# Substitutions in a nanobody directed against Spo0A

The target is taken from stage 0 sporulation protein A (Spo0A): MRARTRDFLRSLNIGPWLIGFNMLGDAIDAAEGQHSGGLIGCYDYLSGKYGRDRKRLDDDIRRAVGIAWREQCHVMEKVMGRPLNRPPSPKDFIYAAAEYLNQIEEEEMMN

The starting binder is a 120-residue nanobody: DVQLVESGGGLVQAGGSLGLSCAASGTISRVIMMGWYRQAPGKQREMVATSYSIGLLDYADSAKGRFTISRDNAKNTVYLQMNSLKPEDTAVYYCNYRSYDPGDTEYNYWGQGTQVTVSS

Predicted structure:
């Protein structure tokens, strides 16, 4: 997990006390570097890395995202760019987070 | 061993401006948030402005358009520029830093506060 991704998750109250923390951070890093392969390819990679089936991975990530939505909804809405009446899906959150971090990095390179 | 030191508070007339700063003494690991809170007499402490290390800024409705938070990561310093001050802005202003270390222990630092008084 990249240090900036760790900072991002910690800002949403997602930390190492959650089972899905490391898996979510690695998913965001994978999506940030590549826009291809989709969530399925990302979950295959993580399933091998963590020794967990894809359903269990998705459940763990979904739980972490749900906590962040409850505790840091206003921050999550800024990342997602829309109001959130319910927790976003793992897919939507991972891609939005990756896109947000890509935009920050591009802006820093231009400065 | 980390201390936050606020400066820049004082007395100002309504419509005036003040700049607050808050610097950390000592070594802070990864800072994820630098922010300003305030507490008026008889009221609960409230968020005024927050700067996240991920580039997001958050302002209380009462501060939007008048206050600007900024930060200098190299100096571990956060600033609050307050313009168009009103008597309702009279409060003790506190800086707040959140950080974590390589062992994932989280730290929540508060300054001692600086008084801002806005006279009519």

The site is largely helical. On the target, the charged R6, D7 and R10 lie alongside F8 and S11, followed by a loop bearing N13, P16 and W17. Target Q72, H74, V75, K78, V79 and Y100 extend this surface. Numbering is sequential along each chain and follows no antibody scheme. All structures and effects on binding described here are computed rather than measured. Each trial modifies the baseline, the best design so far.

## 1. R30P

Binder R30, in CDR1, forms a salt bridge with target D7. With proline here, the nanobody is predicted to bind worse. No reliable pose emerges, and loss of the charge pair is a plausible cause.

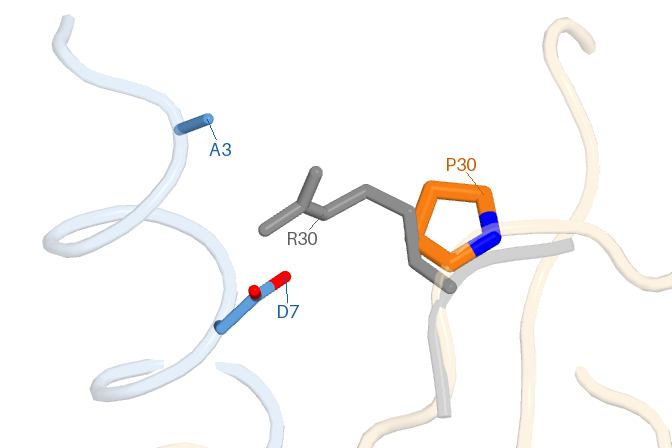
R30P beside target A3 and D7, with the old side chain gray, the new one orange and target residues blue. Dashes in these pictures mark polar contacts in a single prediction; the text counts only contacts that most of the models share.

## 2. R30F

Phenylalanine replaces the same arginine, the partner of target D7. The variant comes out behind in the prediction. Its placement is uncertain, but aromatic bulk apparently cannot replace the positive charge.

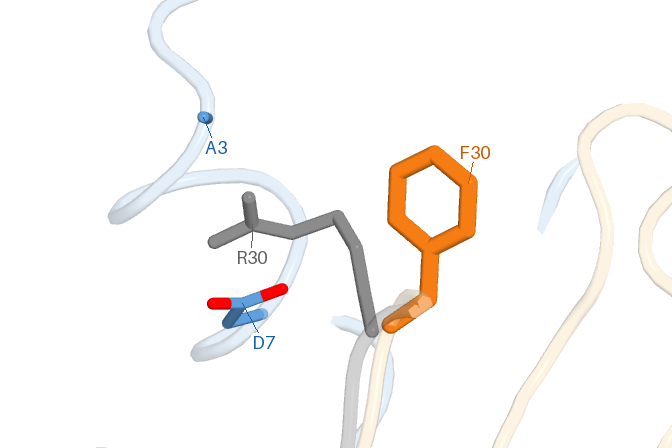
R30F laid onto the earlier pose, with target A3 and D7.

## 3. D104E

Binder D104, in CDR3, forms salt bridges with target R6 and R10 and rests against P16. Glutamate is predicted to boost binding and enters the baseline. It keeps these contacts, adding packing against R6 and a backbone hydrogen bond with R10. The extra methylene probably lets the acid reach both arginines more comfortably.

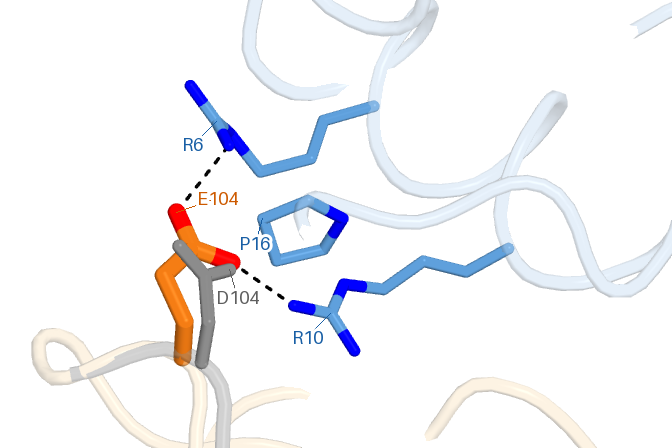
D104E with target R6, R10 and P16.

## 4. S99T

Binder S99, in CDR3, has no persistent contact with the target. The threonine variant is expected to be a much stronger binder and becomes the baseline. T99 also lacks a lasting contact, although binder I54 now meets target S11. The contacts hardly explain so large a gain; the branched side chain may steady the loop.

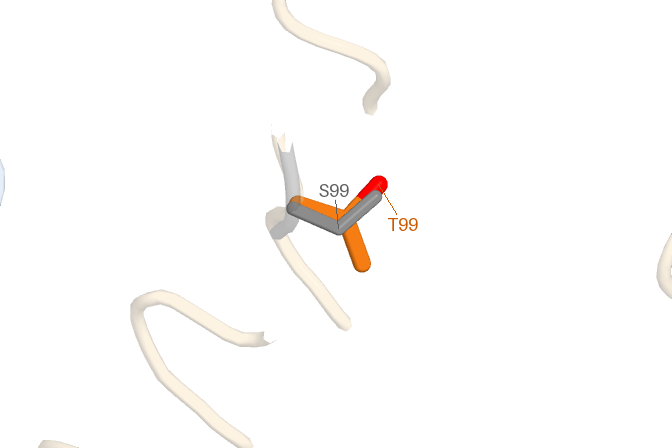
S99T, with no target residue near enough to draw.

## 5. I54V

Binder I54, in CDR2, lies against target D7, F8, S11 and Y100, with a backbone hydrogen bond to that tyrosine. Valine leaves predicted binding about the same and is not adopted. It keeps the hydrogen bond but packs only against D7 and F8, while binder L56 gains contact with target V79, perhaps in compensation.

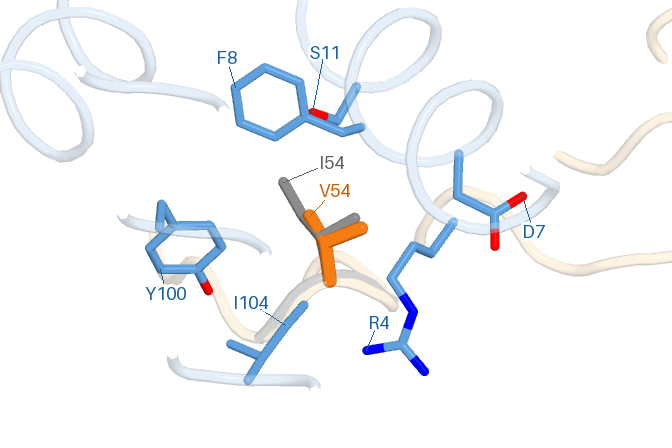
I54V with target R4, D7, F8, S11, Y100 and I104.

## 6. Y52N

Binder Y52, in CDR2, touches target S11 and V75 and hydrogen-bonds to Q72. Asparagine is predicted to diminish binding greatly. It touches and hydrogen-bonds to S11 but seems too short to reach Q72 or V75. Binder M33 and S53 gain contacts, while R30 and I54 lose some packing.

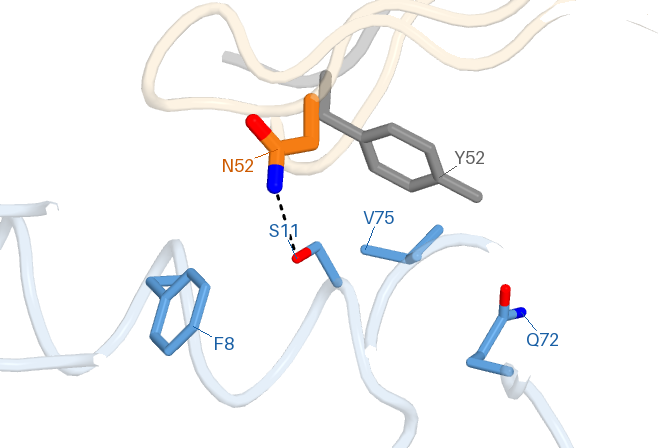
Y52N with target F8, S11, Q72 and V75.

## 7. M33G, I54V and L57I

Binder M33, in CDR1, has no stable target contact. In CDR2, I54 touches target D7, F8, S11 and Y100, and binder L57 makes a backbone hydrogen bond with target K78. The combination is predicted to bind better, and all three substitutions enter the baseline.

G33 makes no lasting contact, V54 behaves as in trial 5, and I57 only grazes K78. Binder L56 reaches target V79, and binder D58 shifts its packing from target K78 to V75. CDR2 may sit better against these valines, but no single substitution can be credited, and I54V alone makes little difference.

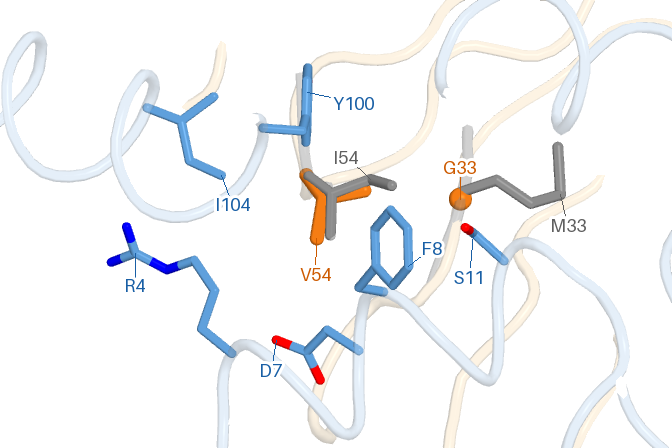
I54V and M33G with target R4, D7, F8, S11, Y100 and I104.

## 8. I32F, E104S and E106N

All three binder residues meet target R10: I32 by packing, the glutamates by salt bridges. E104 also engages target R6 and P16, and E106 touches target W17. The variant is expected to be a far weaker binder and cannot be placed with confidence. Removing the acids is a likely cause, though the bulkier F32 may contribute.

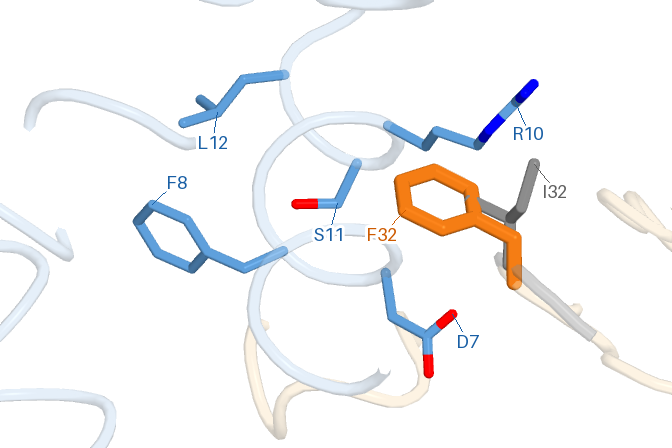
I32F laid onto the earlier pose, with target D7, F8, R10, S11 and L12.

## 9. I32S

Binder I32, in CDR1, leans on target R10. Serine comes out far behind in the prediction, with no dependable pose. A small polar group probably cannot give the arginine's aliphatic stem the same support.

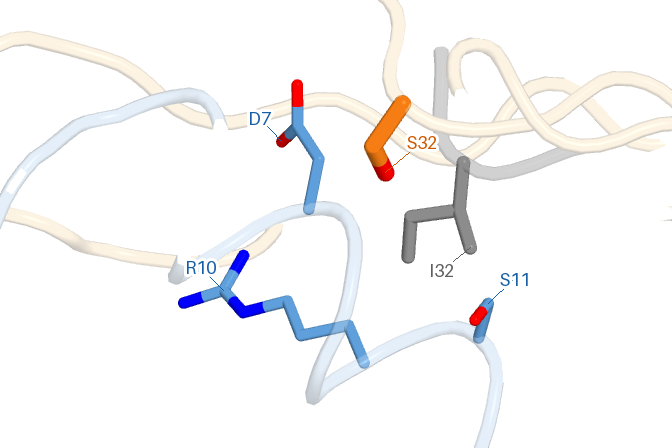
I32S with target D7, R10 and S11.

## 10. S29F

Binder S29, in CDR1, makes no sustained target contact. Phenylalanine comes out about level in the prediction, and the baseline stands. The ring finds no steady partner on the target either, suggesting that this position lies outside the interface.

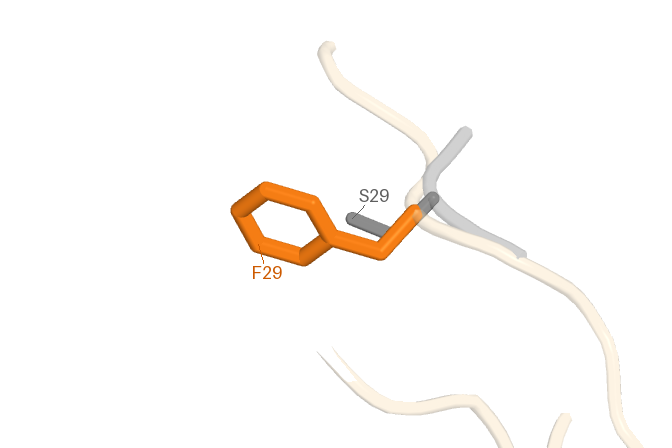
S29F, with no target residue near enough to draw.

## 11. Y100Q

Binder Y100, in CDR3, lies against target R6 and R10 and hydrogen-bonds to D7. With glutamine, the nanobody is predicted to bind much worse. The modelled complex is unreliable; glutamine can form hydrogen bonds but presumably lacks the reach and flat surface of tyrosine.

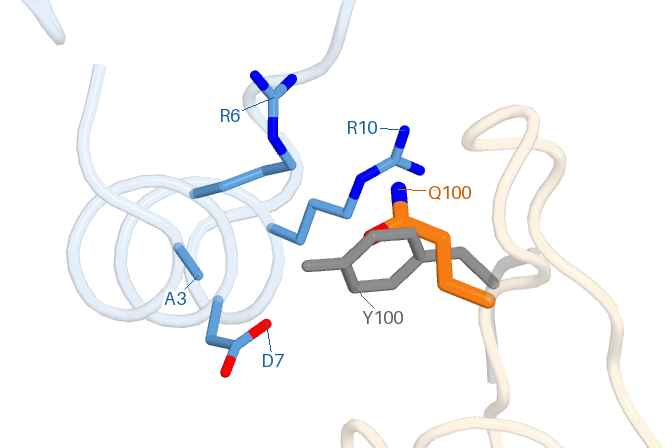
Y100Q laid onto the earlier pose, with target A3, R6, D7 and R10.

## 12. R30H

In the current baseline, binder R30 both packs and forms a salt bridge with target D7. Histidine is predicted to diminish binding. It holds no lasting target contact, probably because it is shorter and mostly uncharged.

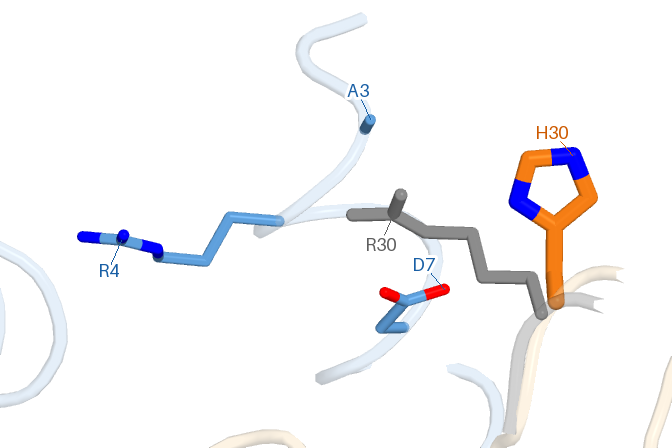
R30H with target A3, R4 and D7.

## 13. R30E

Glutamate reverses the charge of binder R30, which pairs with target D7. The variant is expected to be a much weaker binder. E30 sits close to the likewise negative D7, and repulsion would explain why it fares worse than proline, phenylalanine or histidine.

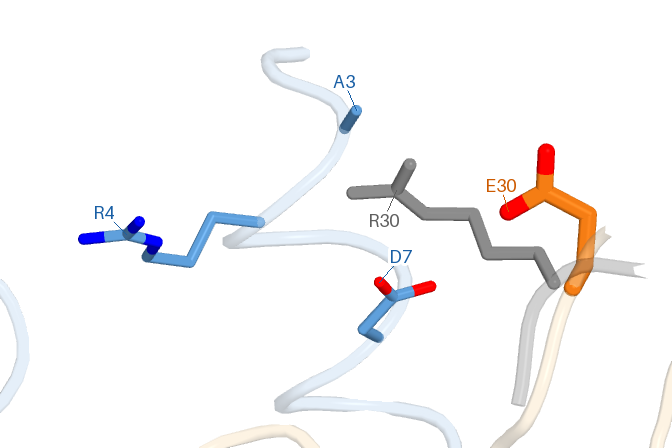
R30E with target A3, R4 and D7.

## 14. E106P

Binder E106, in CDR3, touches target R10 and W17 and forms a salt bridge with the arginine. Proline comes out far behind in the prediction and yields no trustworthy pose. It removes the charge and may also distort the loop, effects this trial cannot separate.

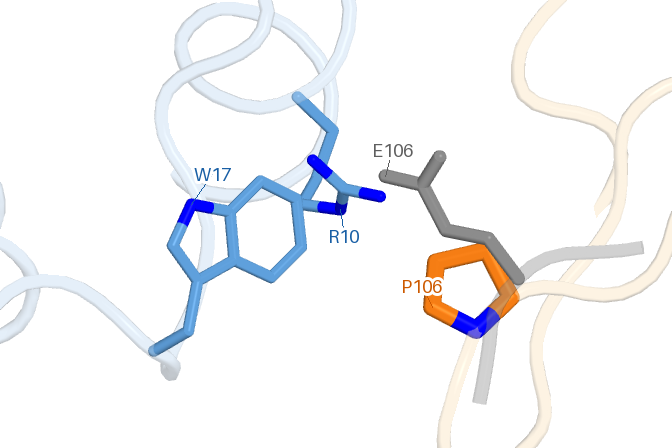
E106P with target R10 and W17.

## 15. Y100R

Arginine replaces binder Y100, which contacts target R6, D7 and R10. The substitution is predicted to diminish binding sharply, and the binding mode is left unresolved. Although arginine could pair with D7, it sacrifices the ring and would probably bring positive charge near the target's arginines.

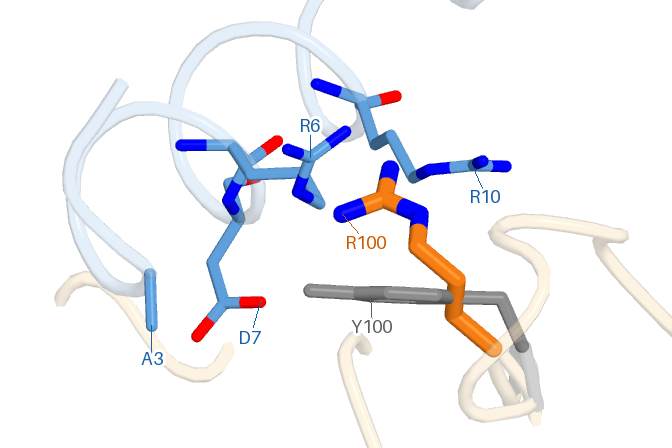
Y100R laid onto the earlier pose, with target A3, R6, D7 and R10.

## 16. S53T, L56W and E106W

Binder S53 only brushes target D7, L56 rests on target V75, V79 and Y100, and E106 engages target R10 and W17. Together the substitutions are predicted to give a far weaker binder. No convincing complex results. Crowding by W56 and loss of the E106 salt bridge are both plausible, but no substitution is isolated.

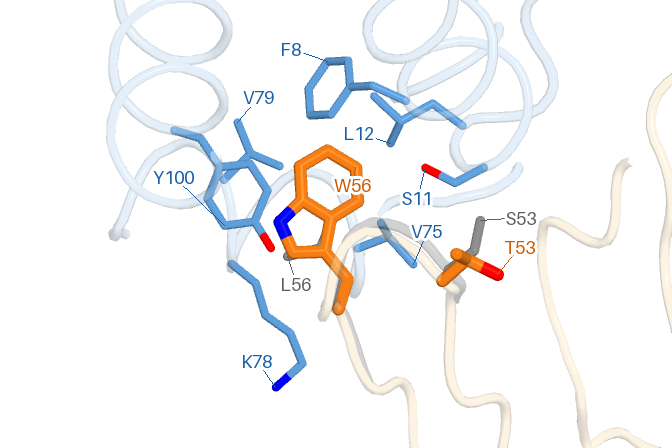
L56W and S53T laid onto the earlier pose, with target F8, S11, L12, V75, K78, V79 and Y100.

## 17. V54T

Binder V54 packs against target D7 and F8 and makes a backbone hydrogen bond with target Y100. The threonine variant is predicted to bind much worse. These contacts all persist, and binder L56 even gains F8, so they do not explain the loss. Since isoleucine and valine both serve, burying a hydroxyl beside F8 may be the cost.

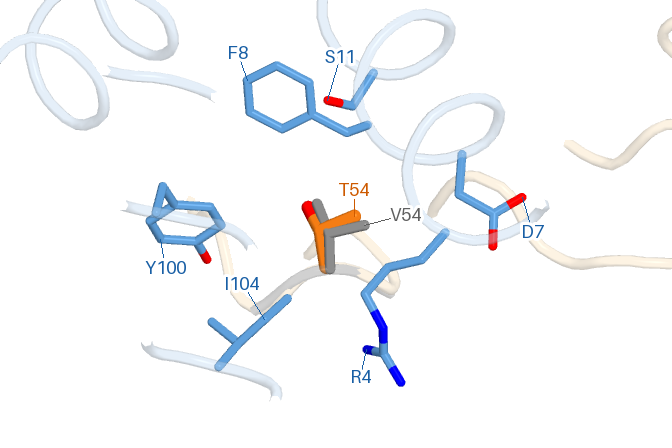
V54T with target R4, D7, F8, S11, Y100 and I104.

## 18. Y100F

Phenylalanine removes the hydroxyl of binder Y100, which hydrogen-bonds to target D7 and lies along R6 and R10. The variant falls far behind in the prediction. The ring still meets both arginines, but the hydrogen bond is gone.

Elsewhere, binder R30 loses packing against D7 and approaches the like-charged target R6. Binder D58 loses its hydrogen bond to target H74, and binder E106 its contact with target W17. The hydroxyl thus appears to help align the whole interface.

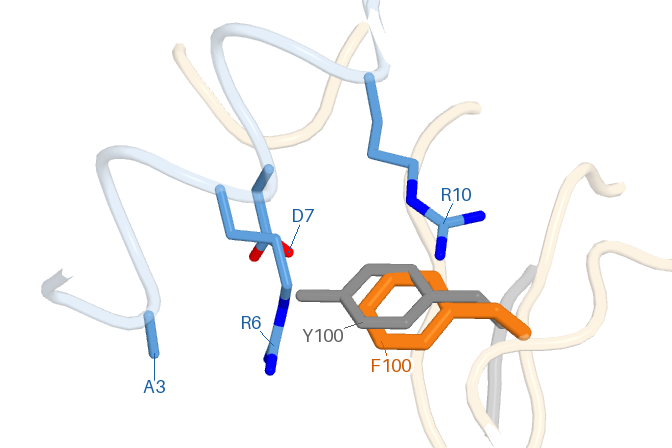
Y100F with target A3, R6, D7 and R10.

## 19. Y52N

This substitution recurs on the newer baseline, where binder Y52 still contacts target S11, Q72 and V75. The variant is again expected to be a far weaker binder. N52 engages only S11, binder R30 and V54 lose packing against target D7, and binder D58 loses target V75. Binder I32 gains contact with D7, apparently too little to offset the tyrosine's lost reach.

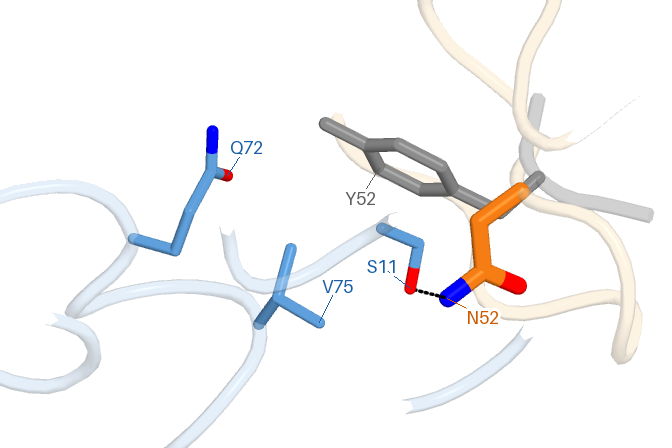
Y52N with target S11, Q72 and V75.

## The final design and the target's preferences

The best design, from trial 7, carries M33G, I54V, L57I, S99T and D104E. It is predicted to bind far better than the start, through a confidently modelled interface.

Its sequence is: DVQLVESGGGLVQAGGSLGLSCAASGTISRVIGMGWYRQAPGKQREMVATSYSVGLIDYADSAKGRFTISRDNAKNTVYLQMNSLKPEDTAVYYCNYRTYDPGETEYNYWGQGTQVTVSS

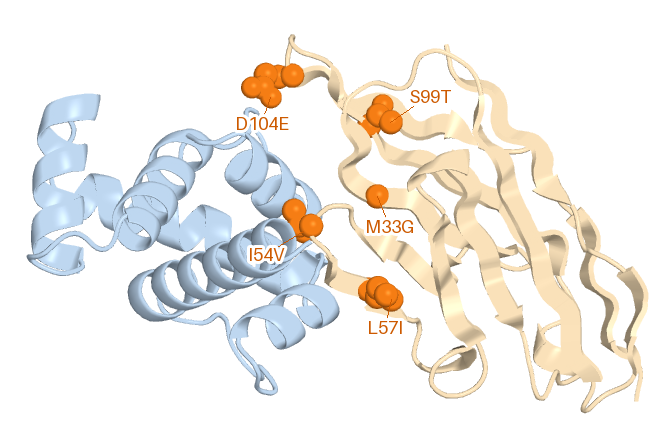
The final complex, with the target pale blue, the binder pale orange and side chains that differ from the start as orange spheres.

The predictions favor a binder that complements the target's charges: arginine at position 30 facing target D7, glutamate over aspartate at 104 facing target R6 and R10, and probably an acid at 106 facing R10. Within this charged patch they favor nonpolar I32 and a tyrosine at binder position 100, whose ring alone is insufficient.

In CDR2, they favor tyrosine at 52 to span target S11, Q72 and V75, and valine or isoleucine at 54 against target F8. Leucine at 56 fits the neighboring hydrophobic surface, though it is never varied alone. Threonine at 99 is favored despite making no steady contact, while position 29 tolerates a ring. The predictions argue against an acid at 30, small polar side chains at 32, 52 or 54, proline at 106, and every tested replacement of binder Y100.